# Side-chain replacements in a minibinder against signal peptidase I

The target was signal peptidase I from *Sphingomonas glacialis*.

Target sequence: MALSHGARIGRTFYIPSQSMLPTLEVNDRLAPLRFRATELRRGVVVVFKTQGEIRAARIAAIGGDTIEMQNGVVAINGKVADQRLVGIGPSFDGTASRMLEESFPGEQGSHRILDIEPGLFDSVAAVRVDAGKLFLLGDNRDRAADSRVSLQEMGVEQVRVGDVLGIVDSVYWSPTRSKIGRPIDDWDQRGVQ

Starting binder sequence: MDDENGYSIRPGGLAPMTDEEEIETFKDVVDLAEKALKDGNDEKFIEYAKAIIQVYKAYKERQ

Predicted structure:
Amino acid sequence: MALSHGARIGRTFYIPSQSMLPTLEVNDRLAPLRFRATELRRGVVVVFKTQGEIRAARIAAIGGDTIEMQNGVVAINGKVADQRLVGIGPSFDGTASRMLEESFPGEQGSHRILDIEPGLFDSVAAVRVDAGKLFLLGDNRDRAADSRVSLQEMGVEQVRVGDVLGIVDSVYWSPTRSKIGRPIDDWDQRGVQ
Amino acid sequence: MDDENGYSIRPGGLAPMTDEEEIETFKDVVDLAEKALKDGNDEKFIEYAKAIIQVYKAYKERQ
């Protein structure tokens, strides 16, 4: 029997930060979905609890994976993620960001990230993900305190599957009306009202 | 741009919606769905209907 994990109490949430740009923007409103453990795959966005708070981030690596990063490029088990420049994103402190389309090894489809400039965590020494844990990345790579960052520095390190509250596949409300009810990684929304 | 935190932007984390905020959001999405229906925009109607269902499921799980 497949056991359902995740948020069961009917909680909905809004996004308070820019850490998941361009995928989730401030004030996007979401209802995390129930999930089976097998649905926690590379590329999936999750809502999870950490240190008494609730956060959202994208699964980059799962238990048993070895993940590393060099100059913002992820490699998992020795396979390099695909990345390509797809446009210019918003500016941060006067610096225009680059919008990249990324696909992790084994990910079905792709997602978009922002790359602003070289940062402290663009390179991450190879680390093995513990069984039952996830290595998570924010889509705004230079503005997310995620698994690359220690708990003391407001990151999350590796996150237990048991702390995942749900999967995010769409937002039910957004300041960007065209996003409402669409898959979060569906970037072919041009021209739709 | 108001990025004061360098590499971490998560003061307070995700915030749970209040019942009032959910009701307000629900009404807004219903209005969008009704407009899509009136305009004959099937794709947008379906998208808004999915959003309405998500909020309603969350509401029912709390009952």

All structures and effects on binding described here are computed estimates, not measurements.

## Valine in place of Thr25

Valine in place of Thr25, in the binder's first helix, was predicted to be severely damaging relative to the starting design, which served as the reference. Threonine had hydrogen-bonded to target Arg29 while resting against Tyr172 and Trp173. Valine, similar in shape but lacking the hydroxyl, touched the same residues without that bond, which probably accounted for the loss.

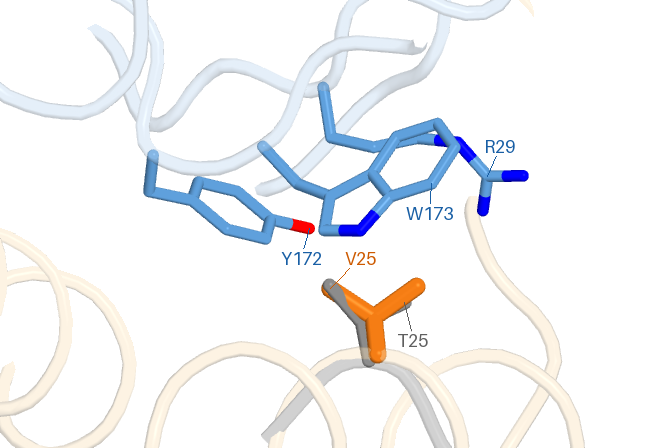
Valine (orange) in place of Thr25 (gray), with target Arg29, Tyr172 and Trp173 in blue. Each close-up shows one of several predicted models, with close polar atoms joined by dashes; the text counts only contacts that most of the models share.

## Valine in place of Ala15

The calculation favored valine in place of Ala15, in the loop preceding the first helix. Both residues lay against target Tyr14 and formed a main-chain hydrogen bond with it, but valine also reached target Pro16, and binder Leu14 gained contact with target Leu30. The added nonpolar burial plausibly explained the gain. This variant became the reference.

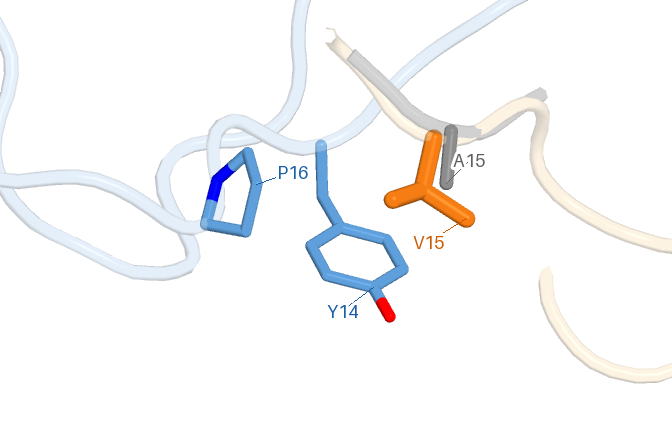
Valine in place of Ala15, with target Tyr14 and Pro16.

## Lysine in place of Glu61

Predicted affinity was lower with lysine in place of Glu61, in the second helix, and the replacement was dropped. Glutamate had touched target Arg8 and formed a salt bridge with Arg34, whereas lysine only grazed Arg34. A positive charge was presumably ill suited to these basic neighbors.

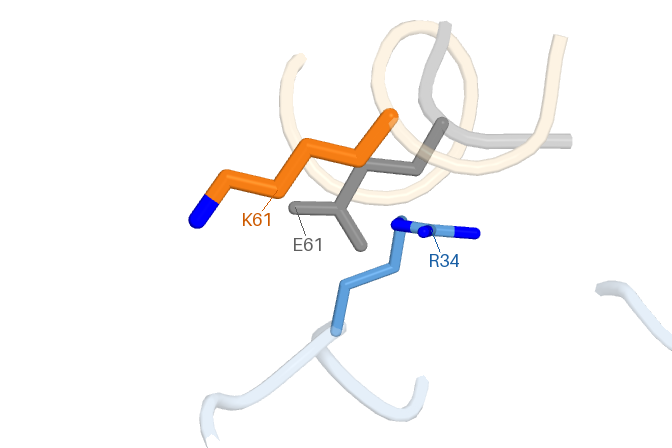
Lysine in place of Glu61, with target Arg34 and the earlier binder overlaid on the new pose.

## Tryptophan in place of Val29

Tryptophan in place of Val29, in the first helix, was strongly disfavored by the calculation. Valine had only brushed target Tyr172, Trp173 and Ile180. The indole pressed against target Tyr172, Ile180 and Gly181 and hydrogen-bonded to the Tyr172 backbone. However, binder Ala51 lost contact with target Tyr172, as did binder Met17 with target Tyr14, suggesting that the bulky ring made room for itself by unseating other parts of the interface.

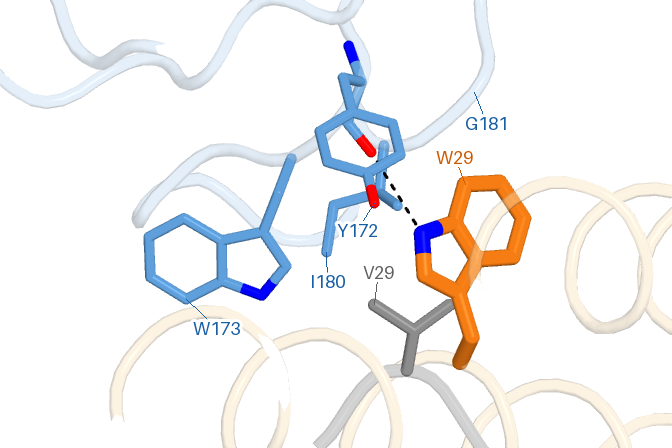
Tryptophan in place of Val29, with target Tyr172, Trp173, Ile180 and Gly181.

## Leucine in place of Ala51

In the second helix, leucine in place of Ala51 was predicted to be tolerated, and the reference stood. Leucine kept alanine's contact with target Tyr172 and extended to Gly181. Binder Val29 and Leu32 gained contacts nearby, while binder Glu22 ceased to lie against target Thr12, so gains and losses may have canceled.

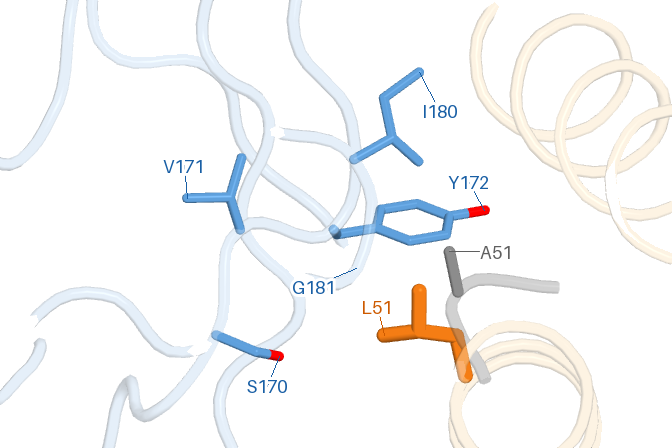
Leucine in place of Ala51, with target Ser170, Val171, Tyr172, Ile180 and Gly181.

## Aspartate in place of Asn5

Aspartate in place of Asn5 left predicted affinity essentially unchanged and was not kept. Neither residue at this loop position engaged the target steadily, so the new charge apparently had no partner.

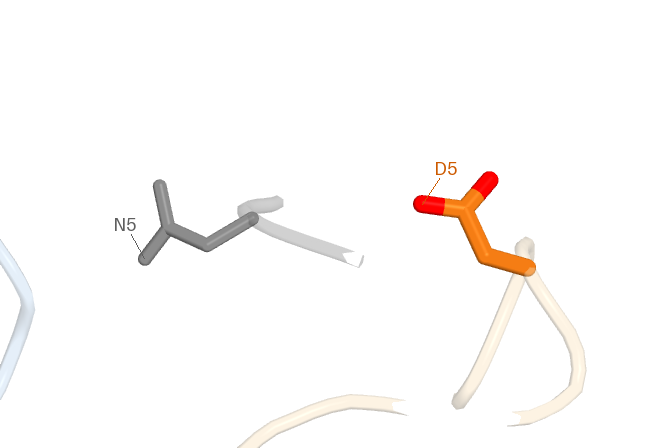
Aspartate in place of Asn5, with the earlier binder overlaid on the new pose and no target residue near enough to draw.

## Threonine in place of Glu47

The calculation was indifferent to threonine in place of Glu47, in the second helix, and glutamate stayed. Threonine still lay against target Gly181 and Arg182 but could not form glutamate's salt bridge with the arginine. That ion pair seemed to contribute little, as is common where water competes for the charges.

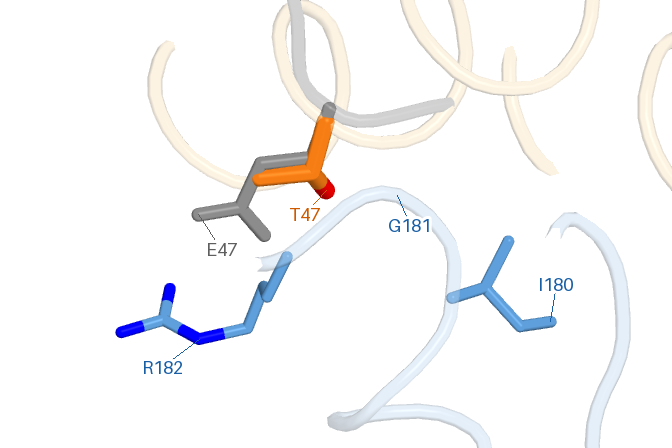
Threonine in place of Glu47, with target Ile180, Gly181 and Arg182.

## Threonine in place of Ala51

Threonine in place of Ala51 was predicted to be damaging. Contact with target Tyr172 persisted, although binder Met17 lost touch with target Tyr14. Size alone was an unlikely cause, since leucine had been tolerated. Threonine's hydroxyl or its β-branching, which helices accommodate poorly, may have mattered more.

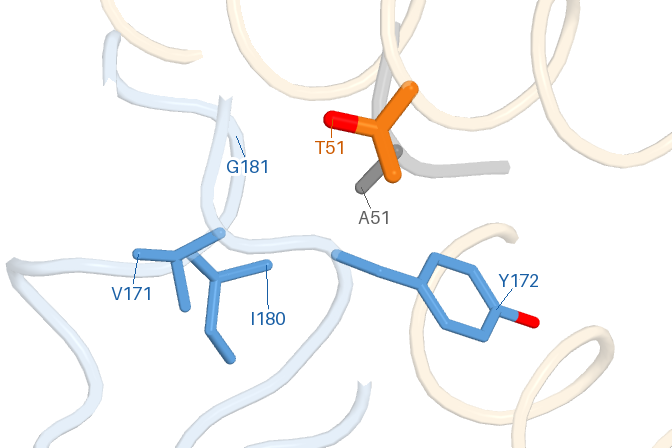
Threonine in place of Ala51, with target Val171, Tyr172, Ile180 and Gly181.

## Histidine in place of Arg62

Histidine in place of Arg62, at the end of the second helix, was neutral in the calculation and was not adopted. Arginine had rested against target Arg11. Histidine did so too, and also met target Gly10 and hydrogen-bonded to its backbone. Loss of the salt bridge between binder Glu61 and target Arg34 perhaps offset this gain.

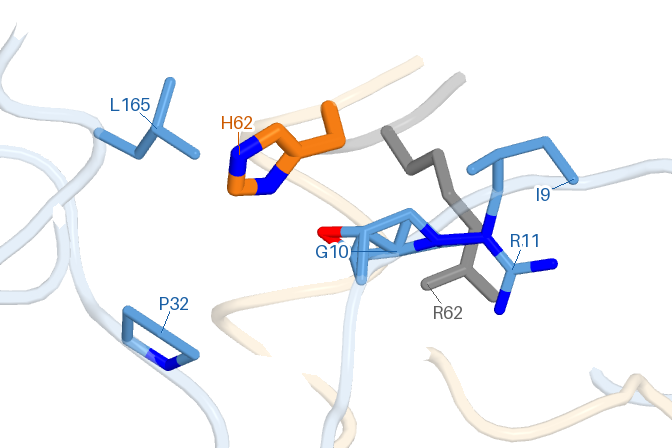
Histidine in place of Arg62, with target Ile9, Gly10, Arg11, Pro32 and Leu165 and the earlier binder overlaid on the new pose.

## Glutamine in place of Tyr48

With glutamine in place of Tyr48, in the second helix, predicted affinity held level, and the reference was retained. The aromatic ring had leaned on target Ile180, which glutamine scarcely reached. Either that contact was dispensable or a new salt bridge between binder Asp19 and target Arg11 compensated.

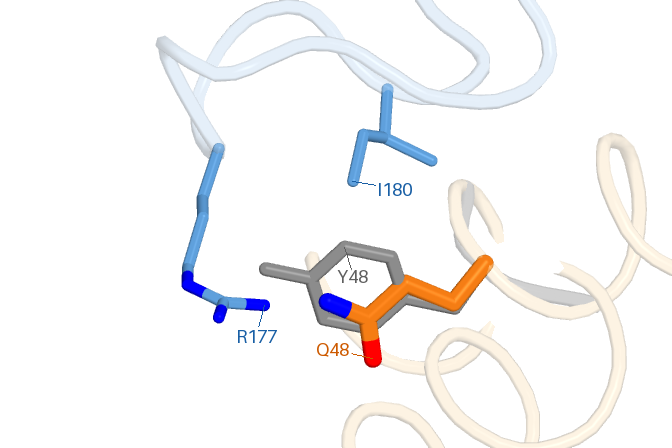
Glutamine in place of Tyr48, with target Arg177 and Ile180.

## Serine in place of Met17

Serine in place of the loop residue Met17 was predicted to be tolerated, though it was not carried forward. Methionine had spread across target Thr12, Phe13, Tyr14 and Arg29. Serine touched only Thr12, but preserved the main-chain hydrogen bond to it and also bonded through its hydroxyl. Meanwhile, binder Thr25 switched its hydrogen bond from target Arg29 to Tyr172, and binder Glu21 formed a salt bridge with that arginine. These polar contacts may have made up for the lost packing.

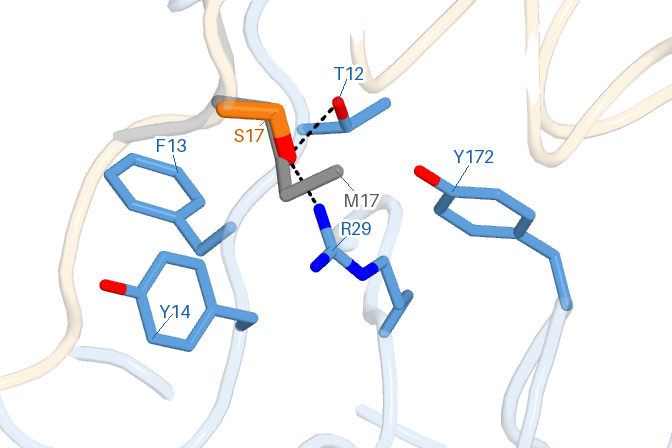
Serine in place of Met17, with target Thr12, Phe13, Tyr14, Arg29 and Tyr172.

## Glycine in place of Ala51

Glycine in place of Ala51 was predicted to be advantageous, and this variant, still carrying Val15, became the reference. Removing the methyl group nearly abolished this position's contact with target Tyr172, and binder Leu14 drew away from target Leu30. The first helix, however, engaged more fully: Asp19 formed a salt bridge with target Arg11, Glu22 hydrogen-bonded to the backbone of target Thr12, and Thr25 settled against target Arg29. Although glycine usually destabilizes helices, here it may have allowed a seating that alanine, leucine and threonine did not.

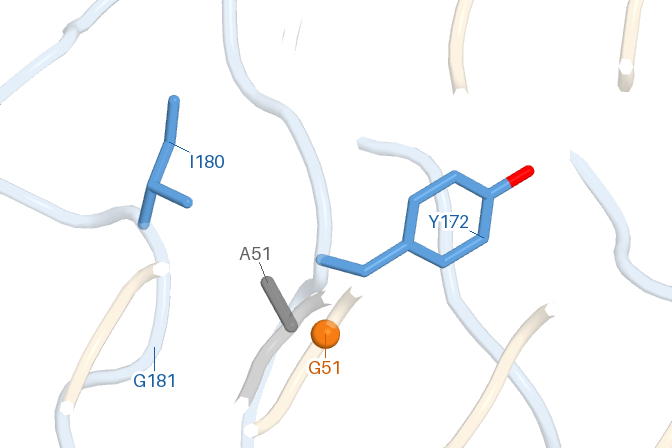
Glycine in place of Ala51, with target Tyr172, Ile180 and Gly181.

## Isoleucine in place of Asp2

Isoleucine in place of Asp2 made no appreciable difference to predicted affinity and was set aside. Neither the charged nor the nonpolar side chain made lasting target contact from this position near the binder's N terminus.

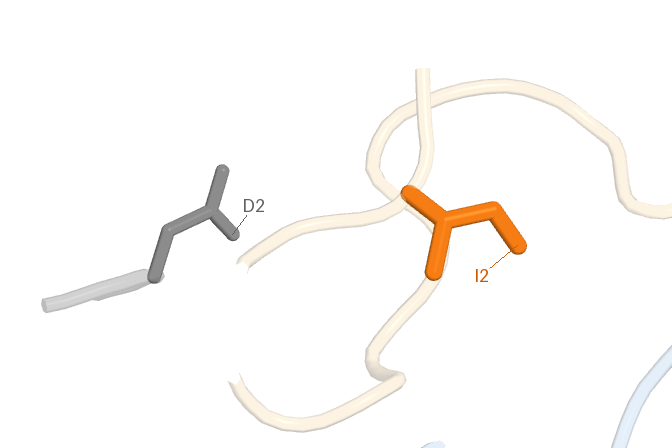
Isoleucine in place of Asp2, with the earlier binder overlaid on the new pose and no target residue near enough to draw.

## Leucine in place of Val55

Predicted affinity was far lower with leucine in place of Val55, in the second helix. Both side chains lay against target Tyr172, but the first helix loosened. Binder Glu22 lost its hydrogen bond to the backbone of target Thr12, Thr25 its packing against target Arg29, and Val29 its contact with target Trp173. The longer side chain probably acted as a wedge at a closely fitted site.

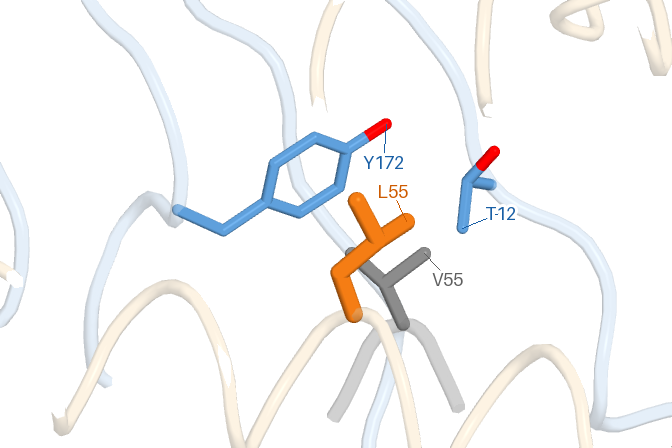
Leucine in place of Val55, with target Thr12 and Tyr172.

## Lysine in place of Ser8

The calculation neither favored nor disfavored lysine in place of Ser8, so serine remained. This loop residue had no persistent partner, and lysine only skimmed target Asp142 and Arg143, apparently too lightly to matter.

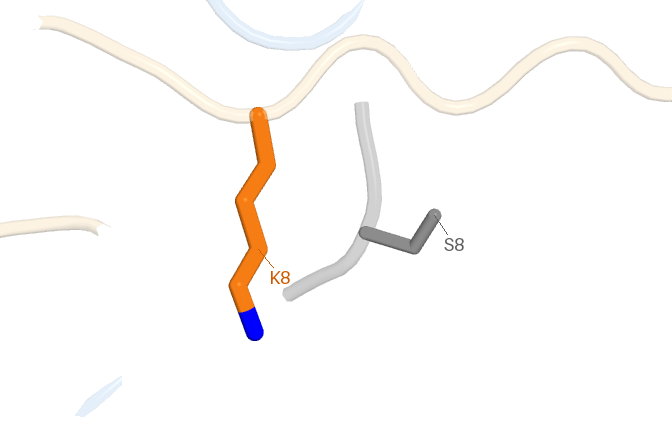
Lysine in place of Ser8, with the earlier binder overlaid on the new pose and no target residue near enough to draw.

## Valine in place of Ile9

Valine in place of Ile9, also in the loop, was predicted to be tolerated but did not displace the reference. Isoleucine had made no consistent target contact in that reference, whereas valine met target Ala145. So small a nonpolar contact presumably added little.

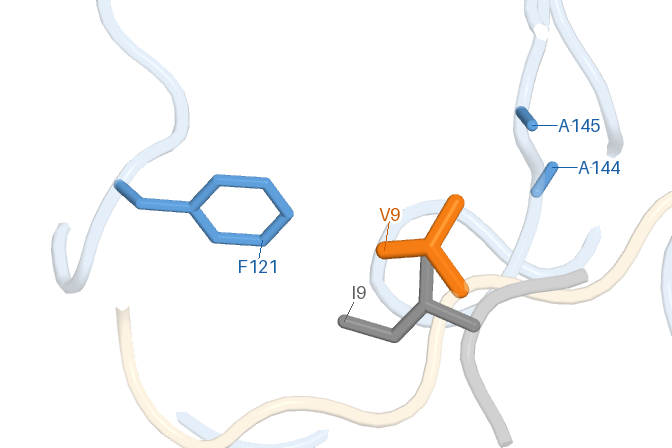
Valine in place of Ile9, with target Phe121, Ala144 and Ala145.

## Lysine in place of Glu43

Lysine in place of Glu43, in the second helix, left predicted affinity about the same and was not kept. Glutamate had no stable target partner, and lysine came only into glancing contact with target Gln189. Unlike the charge reversal at binder position 61, this one broke no salt bridge in the reference.

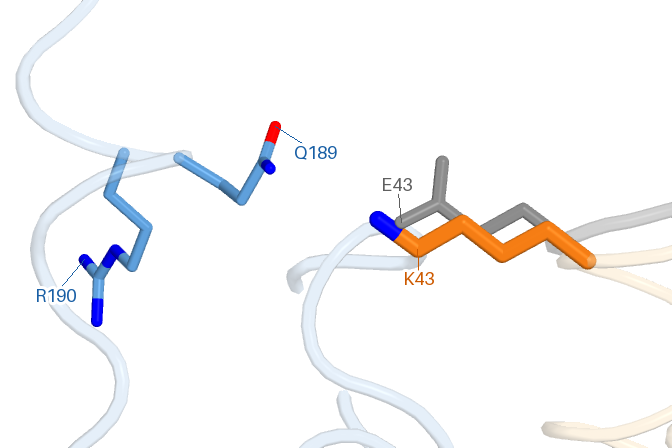
Lysine in place of Glu43, with target Gln189 and Arg190.

## The resulting design

The best design combined valine in place of Ala15 with glycine in place of Ala51. Its predicted affinity was far higher than that of the starting binder, and its interface was modelled with confidence.

Final binder sequence: MDDENGYSIRPGGLVPMTDEEEIETFKDVVDLAEKALKDGNDEKFIEYAKGIIQVYKAYKERQ

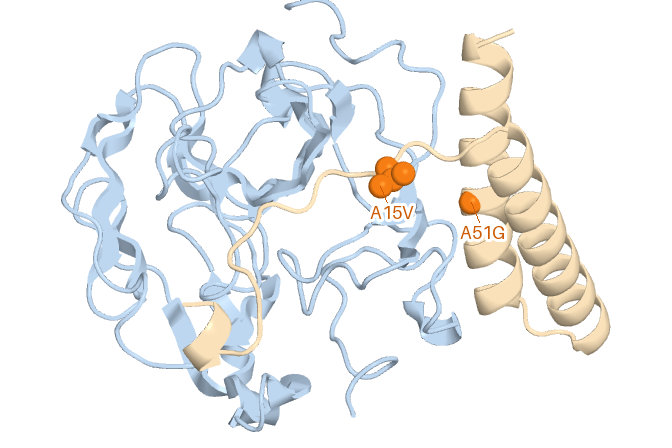
The final complex, with the target in pale blue, the binder in pale orange and the side chains that differ from the start as orange spheres.

## What the target wants from a binder

The predictions favored a binder loop hydrogen-bonded to the target's main chain, with Leu14 pairing with target Ile54, Val15 with target Tyr14, and Met17 with target Thr12. Binder Leu14, never varied, occupied a largely nonpolar site that included target Phe13, Ile15 and Val47. Position 15 benefited from a nonpolar side chain large enough to reach target Pro16, whereas position 17 accepted methionine or serine.

On the binder's helices, the calculation favored a close fit around target Tyr172 and Trp173: hydroxyl-bearing threonine at position 25, compact valines at 29 and 55, and glycine at 51. It also preferred glutamate to lysine at 61, near target Arg34. Positions 2, 5, 8, 9, 43, 47, 48 and 62 each tolerated the replacement tried.

The changes to avoid, by these predictions, were removing the hydroxyl at 25, enlarging 29 or 55, placing threonine at 51 and reversing the charge at 61. Around target Tyr172, the seating of the whole binder appeared to matter more than extra contact from any single side chain.